# A minibinder for a halobacterial response regulator receiver domain

The binder covers a patch of helices and neighbouring loops on a response regulator receiver domain-containing protein from Halobacteria, a surface where nonpolar side chains lie among charged ones. All structures and binding effects here are computed rather than measured, and may be mistaken.

Target sequence: MTTQSGRPENLLVVEDNPGDSRLIEEGFREANSEATLHVVSTGEEALDFVHLRGEYEAAPEPDLILLDWNLPAMDGERLLSELQAAYEDVPVAIMTGSQATEAAIRSVAPDADAYLTKPTEPTAYVDLVRSIY

Starting binder, 93 residues: GLKELVKKLLDVLDEYKDKDDPKELYEKFKEVIEDYFKDNDDDDDVSVLVYYDEDDDFFYFRLSYDGKTYNFNSDNEDIYESIYDKLVEIYNQ

Predicted structure:
């Protein structure tokens, strides 16, 4: 199954909040996704993942990167740019907590491949996951 | 509005002060939230999410208002105090 025309097989999820990462994981489970989620909690870990550094030296190439915009201690614009430079053919979808924040992000970081608003209900995460396919 | 919801959540926290029972906190928060939005289903300025994972007794609370989002996870020893302090701040604005 090709990564461009098929379902994602490996996803890099950059999310520092364990509640949000659990909701994302549950959404994938409820959607019956076979994808492997690689969850990292910092921008530095995300860069180590895509550059195959340290504990990530054997990491697979992701088919999609889900990037939480509200990461502490790192400039989101710089992180987006570095992730896109590491894997030019791998889409990066930005996740945000609100529609208002999504609009602001599009204004300052228009080069992301997708912009997703985190649902306000846990049961709606399956719909978020399905929107990726 | 926001202050009505916050007051009700604070009442829950007052009842459960010093408890270490994430499942009970989740159940009470969920009840308050569901009741609030049953009567206030058009309140676009506030969004609230509660989640509980039975497998490891994990409670998560997210509050969004006025473009701000606050997240609280039960793997933090001070989750009660953290939620309480934030809700008091909001209520007194």

The binder initially presents three strands. On the first, Leu49 and Tyr51 lie against target Leu23 and Pro122. On the second, Phe58 meets target Gly19 and Arg22, while Tyr60 and Arg62 engage target Asp20. The third reaches target Asn17 and Pro18. Each trial mutates the best design so far, called the reference.

## 1. Positions 24 and 64

If the binder undergoes glutamate 24 to glycine and serine 64 to phenylalanine, its complex is predicted to form more readily. Helical position 24 has no lasting target contact in either form. On the second strand, Phe64 reaches target Ser98, which serine did not. The added surface may explain the gain, though neither mutation is isolated. Both enter the reference.

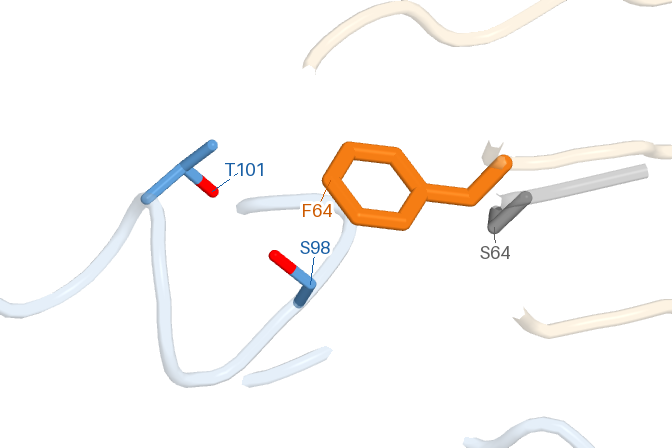
Serine 64 to phenylalanine near target Ser98 and Thr101, with the old side chain gray, the new one orange and target residues blue. Each close-up shows one of several predicted models, with close polar atoms joined by dashes; the text counts only contacts that most of the models share.

## 2. Positions 49 and 58

With the reference as baseline, leucine 49 to glycine and phenylalanine 58 to tyrosine sharply lower predicted affinity. No reliable binding arrangement emerges. Leu49 had rested against target Leu23, Thr120, Glu121 and Pro122, and Phe58 against Pro18, Gly19 and Arg22. Glycine plausibly leaves a hole and loosens the strand. The reference stands.

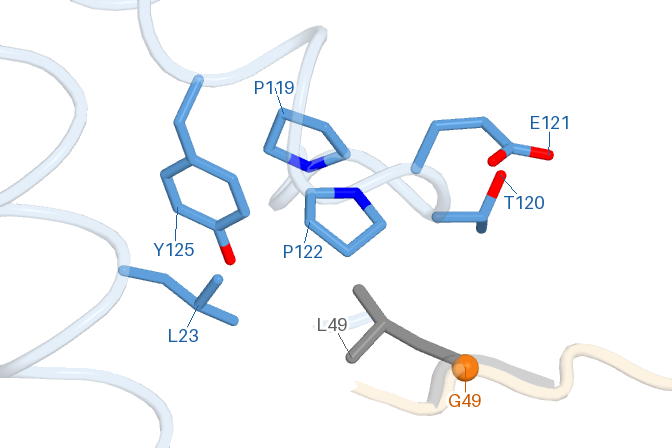
Leucine 49 to glycine, overlaid on the earlier pose, near target Leu23, Thr120 and Pro122.

## 3. Positions 49, 50 and 58

In the models, leucine 49 to phenylalanine, valine 50 to leucine and phenylalanine 58 to methionine appear to compromise binding severely. The binder's placement becomes uncertain. Val50 had only grazed target Pro122, making the other sites likelier causes: a ring may fit Leu49's space poorly, and methionine lacks Phe58's flat face. None is kept.

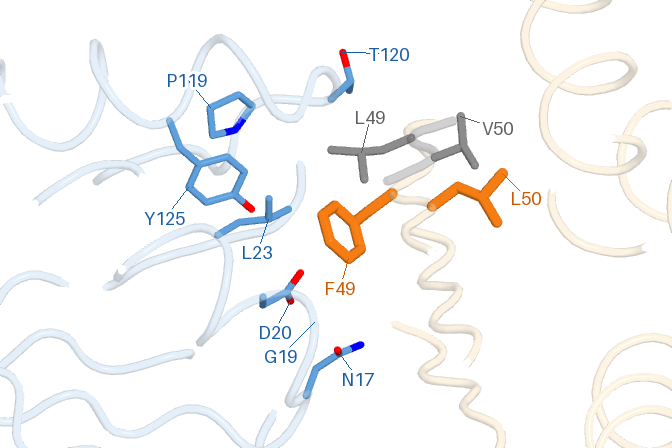
Leucine 49 to phenylalanine and valine 50 to leucine, with target Leu23, Pro119 and Thr120.

## 4. Positions 49, 53 and 76

When leucine 49 to glutamate, aspartate 53 to glutamate and asparagine 76 to glutamine are introduced, predicted binding declines steeply. No dependable complex results. Asp53 had formed a salt bridge with target Arg22, while loop residue Asn76 only brushed Pro18. Those mutations are conservative, whereas Glu49 would put charge against nonpolar Leu23 and near acidic Glu121, probably at greater cost. All are dropped.

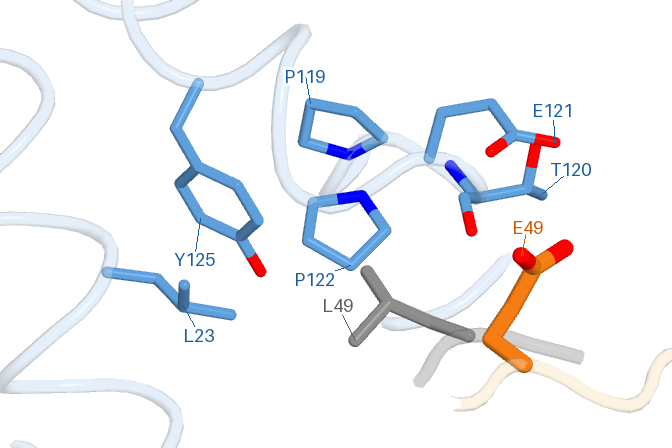
Leucine 49 to glutamate beside target Leu23, Glu121 and Pro122.

## 5. Positions 58, 73 and 78

Phenylalanine 58 to tyrosine, asparagine 73 to histidine and aspartate 78 to asparagine, against the reference, give weaker predicted binding. Tyr58 keeps target Arg22 but leaves Pro18 and Gly19. On the third strand, His73 still touches Pro18 but loses asparagine's hydrogen bond to the Gly19 backbone. Loop position 78 remains uninvolved. Elsewhere, contacts shift from target Thr120 and Glu121 toward Gly97, an exchange that seems not to offset the losses. The reference is unchanged.

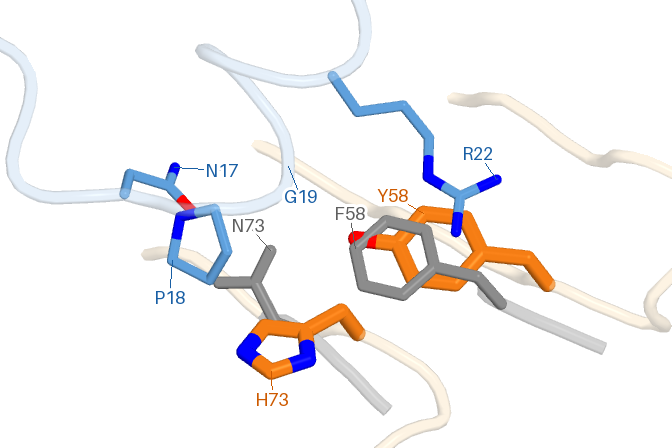
Phenylalanine 58 to tyrosine and asparagine 73 to histidine, with target Pro18, Gly19 and Arg22.

## 6. Positions 47, 58 and 76

The serine 47 to histidine, phenylalanine 58 to serine and asparagine 76 to tyrosine mutations greatly compromise predicted affinity. The model cannot settle on a placement. Serine cannot replace a ring's coverage of target Pro18, Gly19 and Arg22, and histidine may crowd Thr120, which Ser47 touched from the first strand. The variant is discarded.

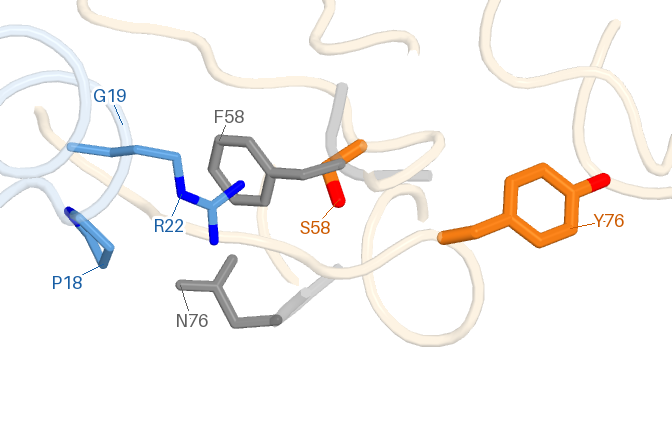
Phenylalanine 58 to serine and asparagine 76 to tyrosine, near target Pro18, Gly19 and Arg22.

## 7. Positions 49 and 76

If the binder undergoes leucine 49 to valine and asparagine 76 to leucine, its complex is expected to form far less readily. Val49 retains target Thr120 and Pro122 but loses Leu23 and Glu121, suggesting that hydrophobicity without reach is insufficient. Leu76 gives up a marginal contact with Pro18, and binder Arg62 now approaches the similarly charged target Lys118. Neither mutation is retained.

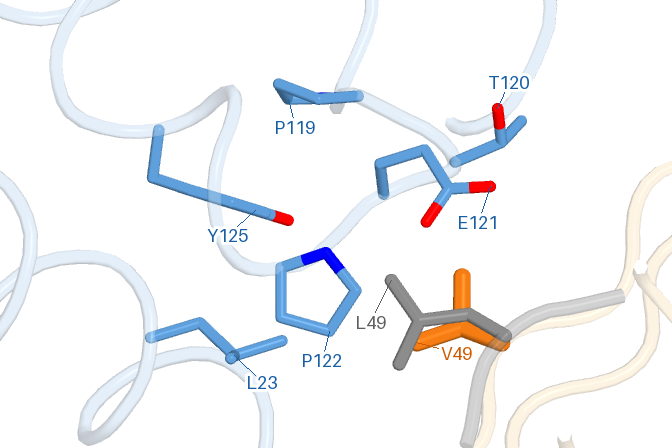
Leucine 49 to valine among target Leu23, Thr120, Glu121 and Pro122.

## 8. Positions 51, 60 and 71

Relative to the reference, tyrosine 51 to tryptophan, tyrosine 60 to asparagine and asparagine 71 to serine lower predicted affinity markedly. No trustworthy pose is found. Tyr51 had covered target Arg22, Leu23 and Pro122, and Asn71 had touched Asn17. Tyr60 had hydrogen-bonded to Asn17 and Asp20 while lying over Gly19 and Leu23, a dual role for which asparagine is probably too short. All are rejected.

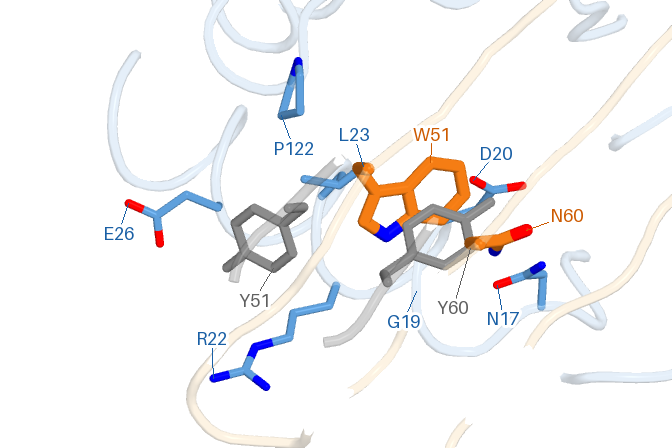
Tyrosine 51 to tryptophan and tyrosine 60 to asparagine, with target Asp20, Arg22, Leu23 and Pro122.

## 9. Positions 17, 64 and 75

By computation, lysine 17 to tyrosine, phenylalanine 64 to asparagine and aspartate 75 to glutamate appear roughly neutral. Binder position 17, in the first helix, stays uninvolved. Asn64 trades target Ser98 for a glancing contact with Gly97, and binder Asn73 loses its hydrogen bond to Gly19. Loop residue Glu75, whose predecessor merely skimmed Pro18, gains a salt bridge with target Arg22 that may compensate. The reference is retained.

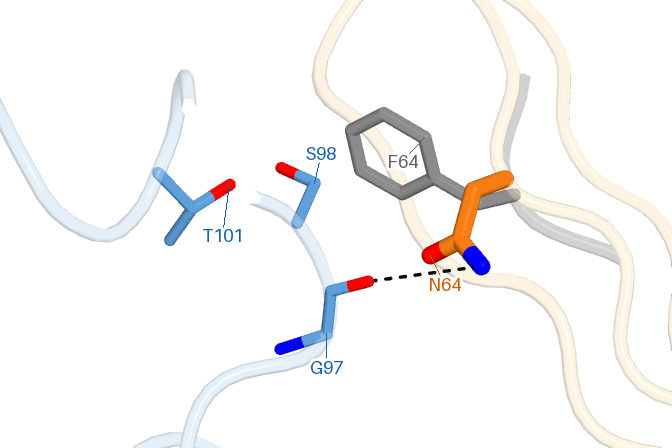
Phenylalanine 64 to asparagine near target Gly97, Ser98 and Thr101.

## 10. Positions 62 and 71

When arginine 62 to tyrosine and asparagine 71 to isoleucine are introduced, modelled binding declines sharply. The binder has no well-defined placement. Arg62 had formed a salt bridge with target Asp20 and hydrogen bonds to Tyr125 and the Pro119 backbone. Uncharged tyrosine cannot reproduce this network, which likely matters more than Asn71's contact with target Asn17. Both mutations are dropped.

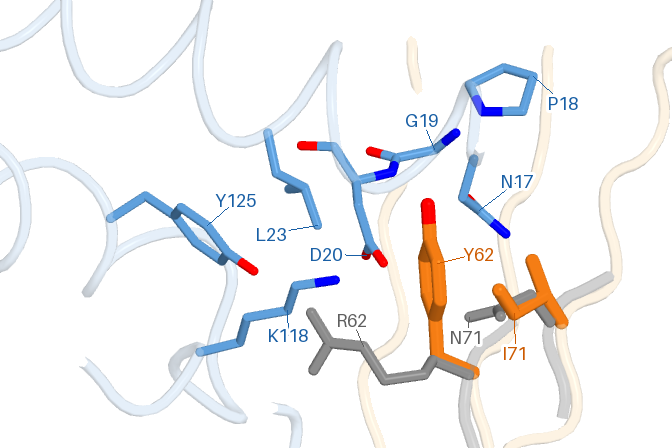
Arginine 62 to tyrosine and asparagine 71 to isoleucine, overlaid on the earlier pose, with target Asn17, Asp20 and Tyr125.

## 11. Positions 51 and 75

Tyrosine 51 to glutamate with aspartate 75 to serine, versus the reference, is predicted to bind much more weakly. Glu51 still touches target Leu23 and Pro122 but loses Arg22, while position 75 continues to graze Pro18. Replacing a ring with a carboxylate on nonpolar surface, near acidic Glu26, is the likely penalty. Neither is adopted.

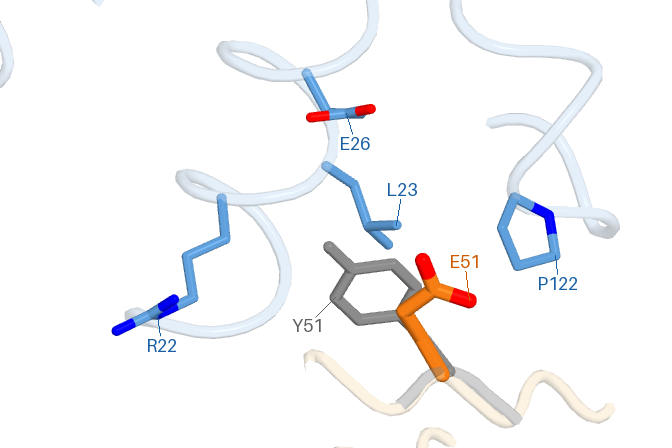
Tyrosine 51 to glutamate beside target Arg22, Leu23, Glu26 and Pro122.

## 12. Positions 49 and 56

The leucine 49 to tyrosine and aspartate 56 to threonine mutations compromise predicted affinity. The binder adopts a different pose. Tyr49 leaves the Leu23 patch for target His51, Ala85 and Ala86, hydrogen-bonding to the histidine. Loop residue Thr56 replaces the salt bridge to target Arg22 with a hydrogen bond to target Arg53. Added bulk and lost charge may both disfavor the original site. The reference stands.

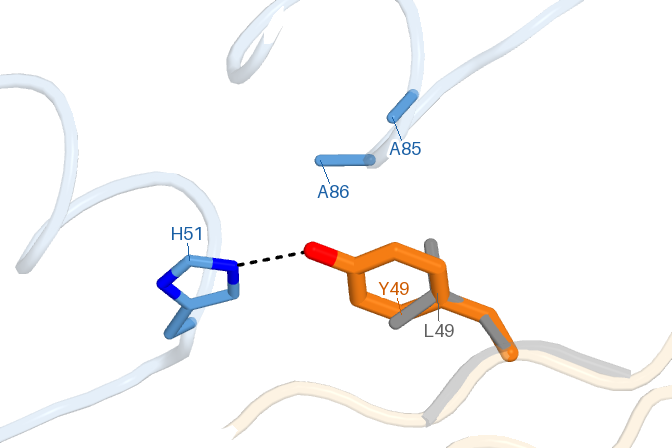
Leucine 49 to tyrosine, with the old binder overlaid on the new pose, near target His51, Ala85 and Ala86.

## 13. Positions 41, 58 and 71

If the binder undergoes aspartate 41 to proline, phenylalanine 58 to tyrosine and asparagine 71 to alanine, its complex is predicted to form more readily. Pro41 may stiffen a loop that makes no lasting target contact. Tyr58 keeps only target Arg22, and Ala71 largely withdraws from Asn17. Binder Ser47 gains a hydrogen bond to the Gly97 backbone and Phe64 also meets Gly97, while some contacts with Pro18, Thr120 and Glu121 lapse. A similar shift occurred in trial 5, so it cannot alone explain the gain. All three mutations enter the reference.

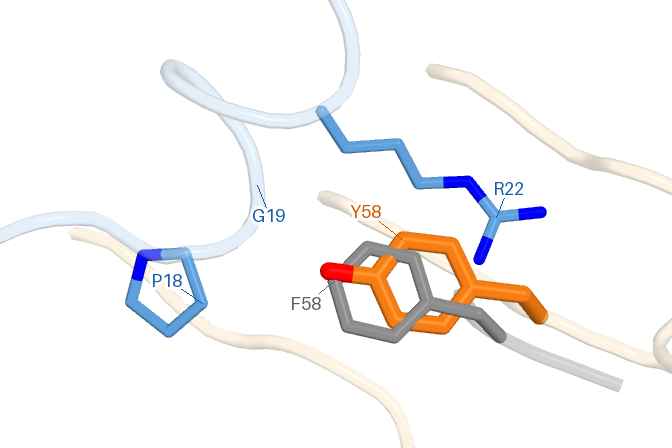
Phenylalanine 58 to tyrosine near target Pro18, Gly19 and Arg22.

## 14. Positions 51, 60 and 64

From this baseline, tyrosine 51 to isoleucine, tyrosine 60 to threonine and phenylalanine 64 to asparagine lower predicted affinity drastically. No credible arrangement remains. The tyrosines had covered target Leu23 and hydrogen-bonded to Glu26 and Asp20, respectively, while Phe64 had spanned Asn70, Gly97, Ser98 and Thr101. Removing all these rings probably strips away too much surface. None is kept.

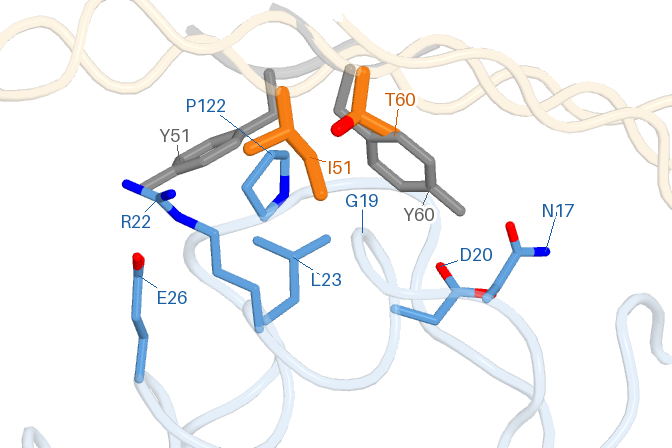
Tyrosine 51 to isoleucine and tyrosine 60 to threonine, overlaid on the earlier pose, with target Asp20, Leu23 and Glu26.

## 15. Positions 72 and 88

In the models, phenylalanine 72 to alanine and valine 88 to lysine appear to boost binding. Neither position, on the third strand and third helix respectively, touches the target steadily before or after. Contacts do not explain the result, which might reflect a change within the binder's fold. Both are carried forward.

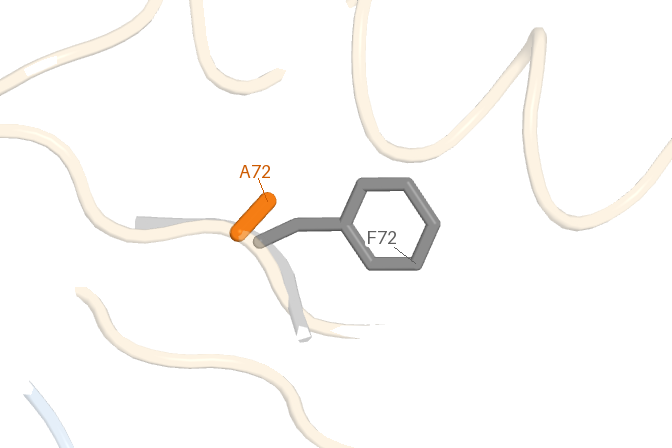
Phenylalanine 72 to alanine, with no target residue close enough to draw.

## 16. Positions 58 and 64

When tyrosine 58 to valine and phenylalanine 64 to tyrosine are introduced, predicted binding declines substantially. Val58 loses target Arg22, and binder Tyr60 loses its hold on Asp20. Tyr64 keeps Asn70, Gly97 and Ser98 and hydrogen-bonds to Thr101, so the missing ring at 58 seems the likelier cause. The reference is unchanged.

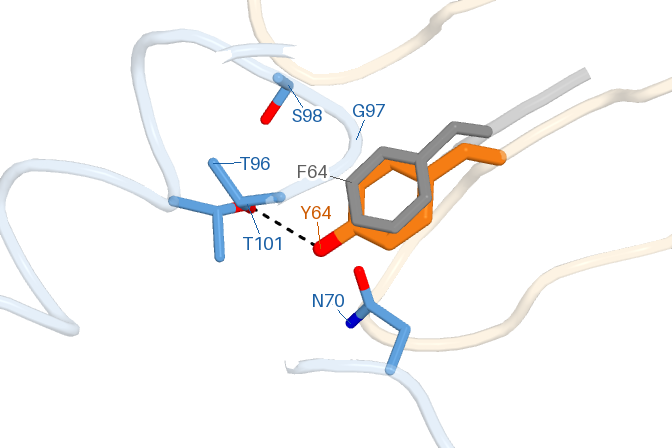
Phenylalanine 64 to tyrosine among target Asn70, Gly97, Ser98 and Thr101.

## 17. Positions 58 and 64

Tyrosine 58 to phenylalanine with phenylalanine 64 to asparagine, against the reference, gives weaker computed binding. Phe58 preserves contact with target Arg22, but Asn64 retains only Gly97, and binder Gly67 loses its backbone hydrogen bond to target Asn70. Phe64 covers more surface here than before trial 9, which may be why its removal now seems costly. Both mutations are dropped.

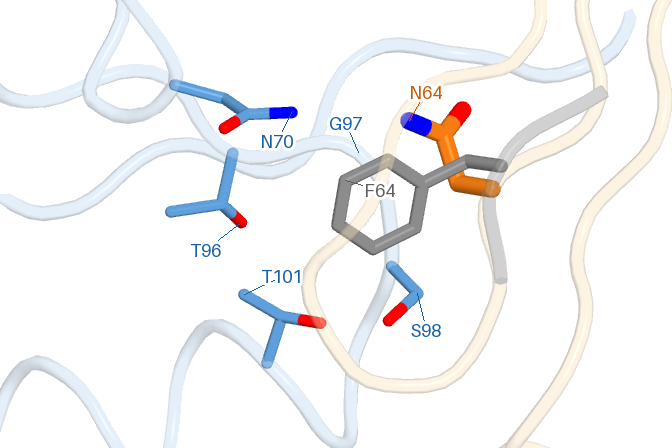
Phenylalanine 64 to asparagine near target Asn70, Gly97, Ser98 and Thr101.

## 18. Positions 58 and 62

The tyrosine 58 to histidine and arginine 62 to histidine mutations severely compromise predicted affinity. The pose becomes unreliable. Histidine is shorter than arginine and mostly neutral, so it probably cannot sustain the links to target Asp20, Pro119 and Tyr125. At 58 it offers Arg22 a smaller ring. Neither is retained.

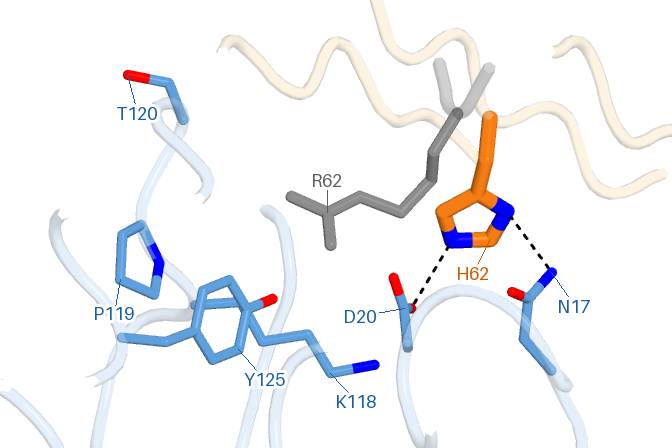
Arginine 62 to histidine, with target Asp20, Lys118, Pro119 and Tyr125.

## The final design and what the target favors

The best design is the reference from trial 15, carrying Gly24, Pro41, Tyr58, Phe64, Ala71, Ala72 and Lys88. It is predicted to bind far better than the start, with a confidently modelled interface.

Final binder: GLKELVKKLLDVLDEYKDKDDPKGLYEKFKEVIEDYFKDNPDDDDVSVLVYYDEDDDYFYFRLFYDGKTYAANSDNEDIYESIYDKLKEIYNQ

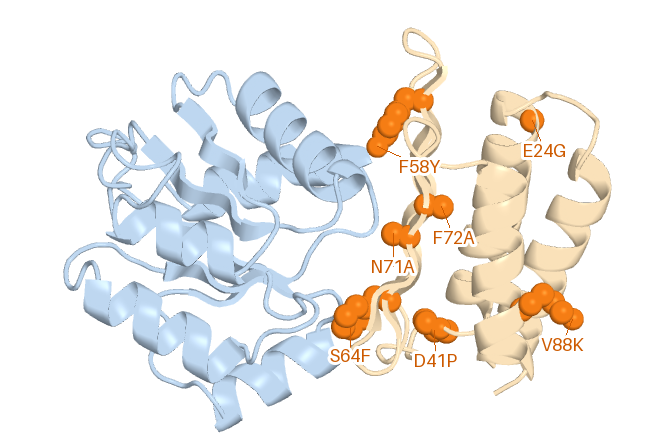
The final complex, with the target pale blue, the binder pale orange and side chains that differ from the start as orange spheres.

Because mutations came in groups, individual preferences are inferences. The predictions favor leucine at binder position 49, against target Leu23, Thr120 and Pro122. They favor tyrosines at 51 and 60, which cover Leu23 while hydrogen-bonding to Glu26 and Asp20, and arginine at 62, linking Asp20, Pro119 and Tyr125. Position 58 suits tyrosine or phenylalanine against target Arg22, which also pairs with binder Asp53 and Asp56. Phenylalanine at 64 extends the interface across target Asn70, Gly97, Ser98 and Thr101, while small alanine is tolerated at 71.

The predictions disfavor shrinking or enlarging Leu49, placing acids at 49 or 51, shortening the aromatic side chains at 51, 58 and 60, and replacing Arg62.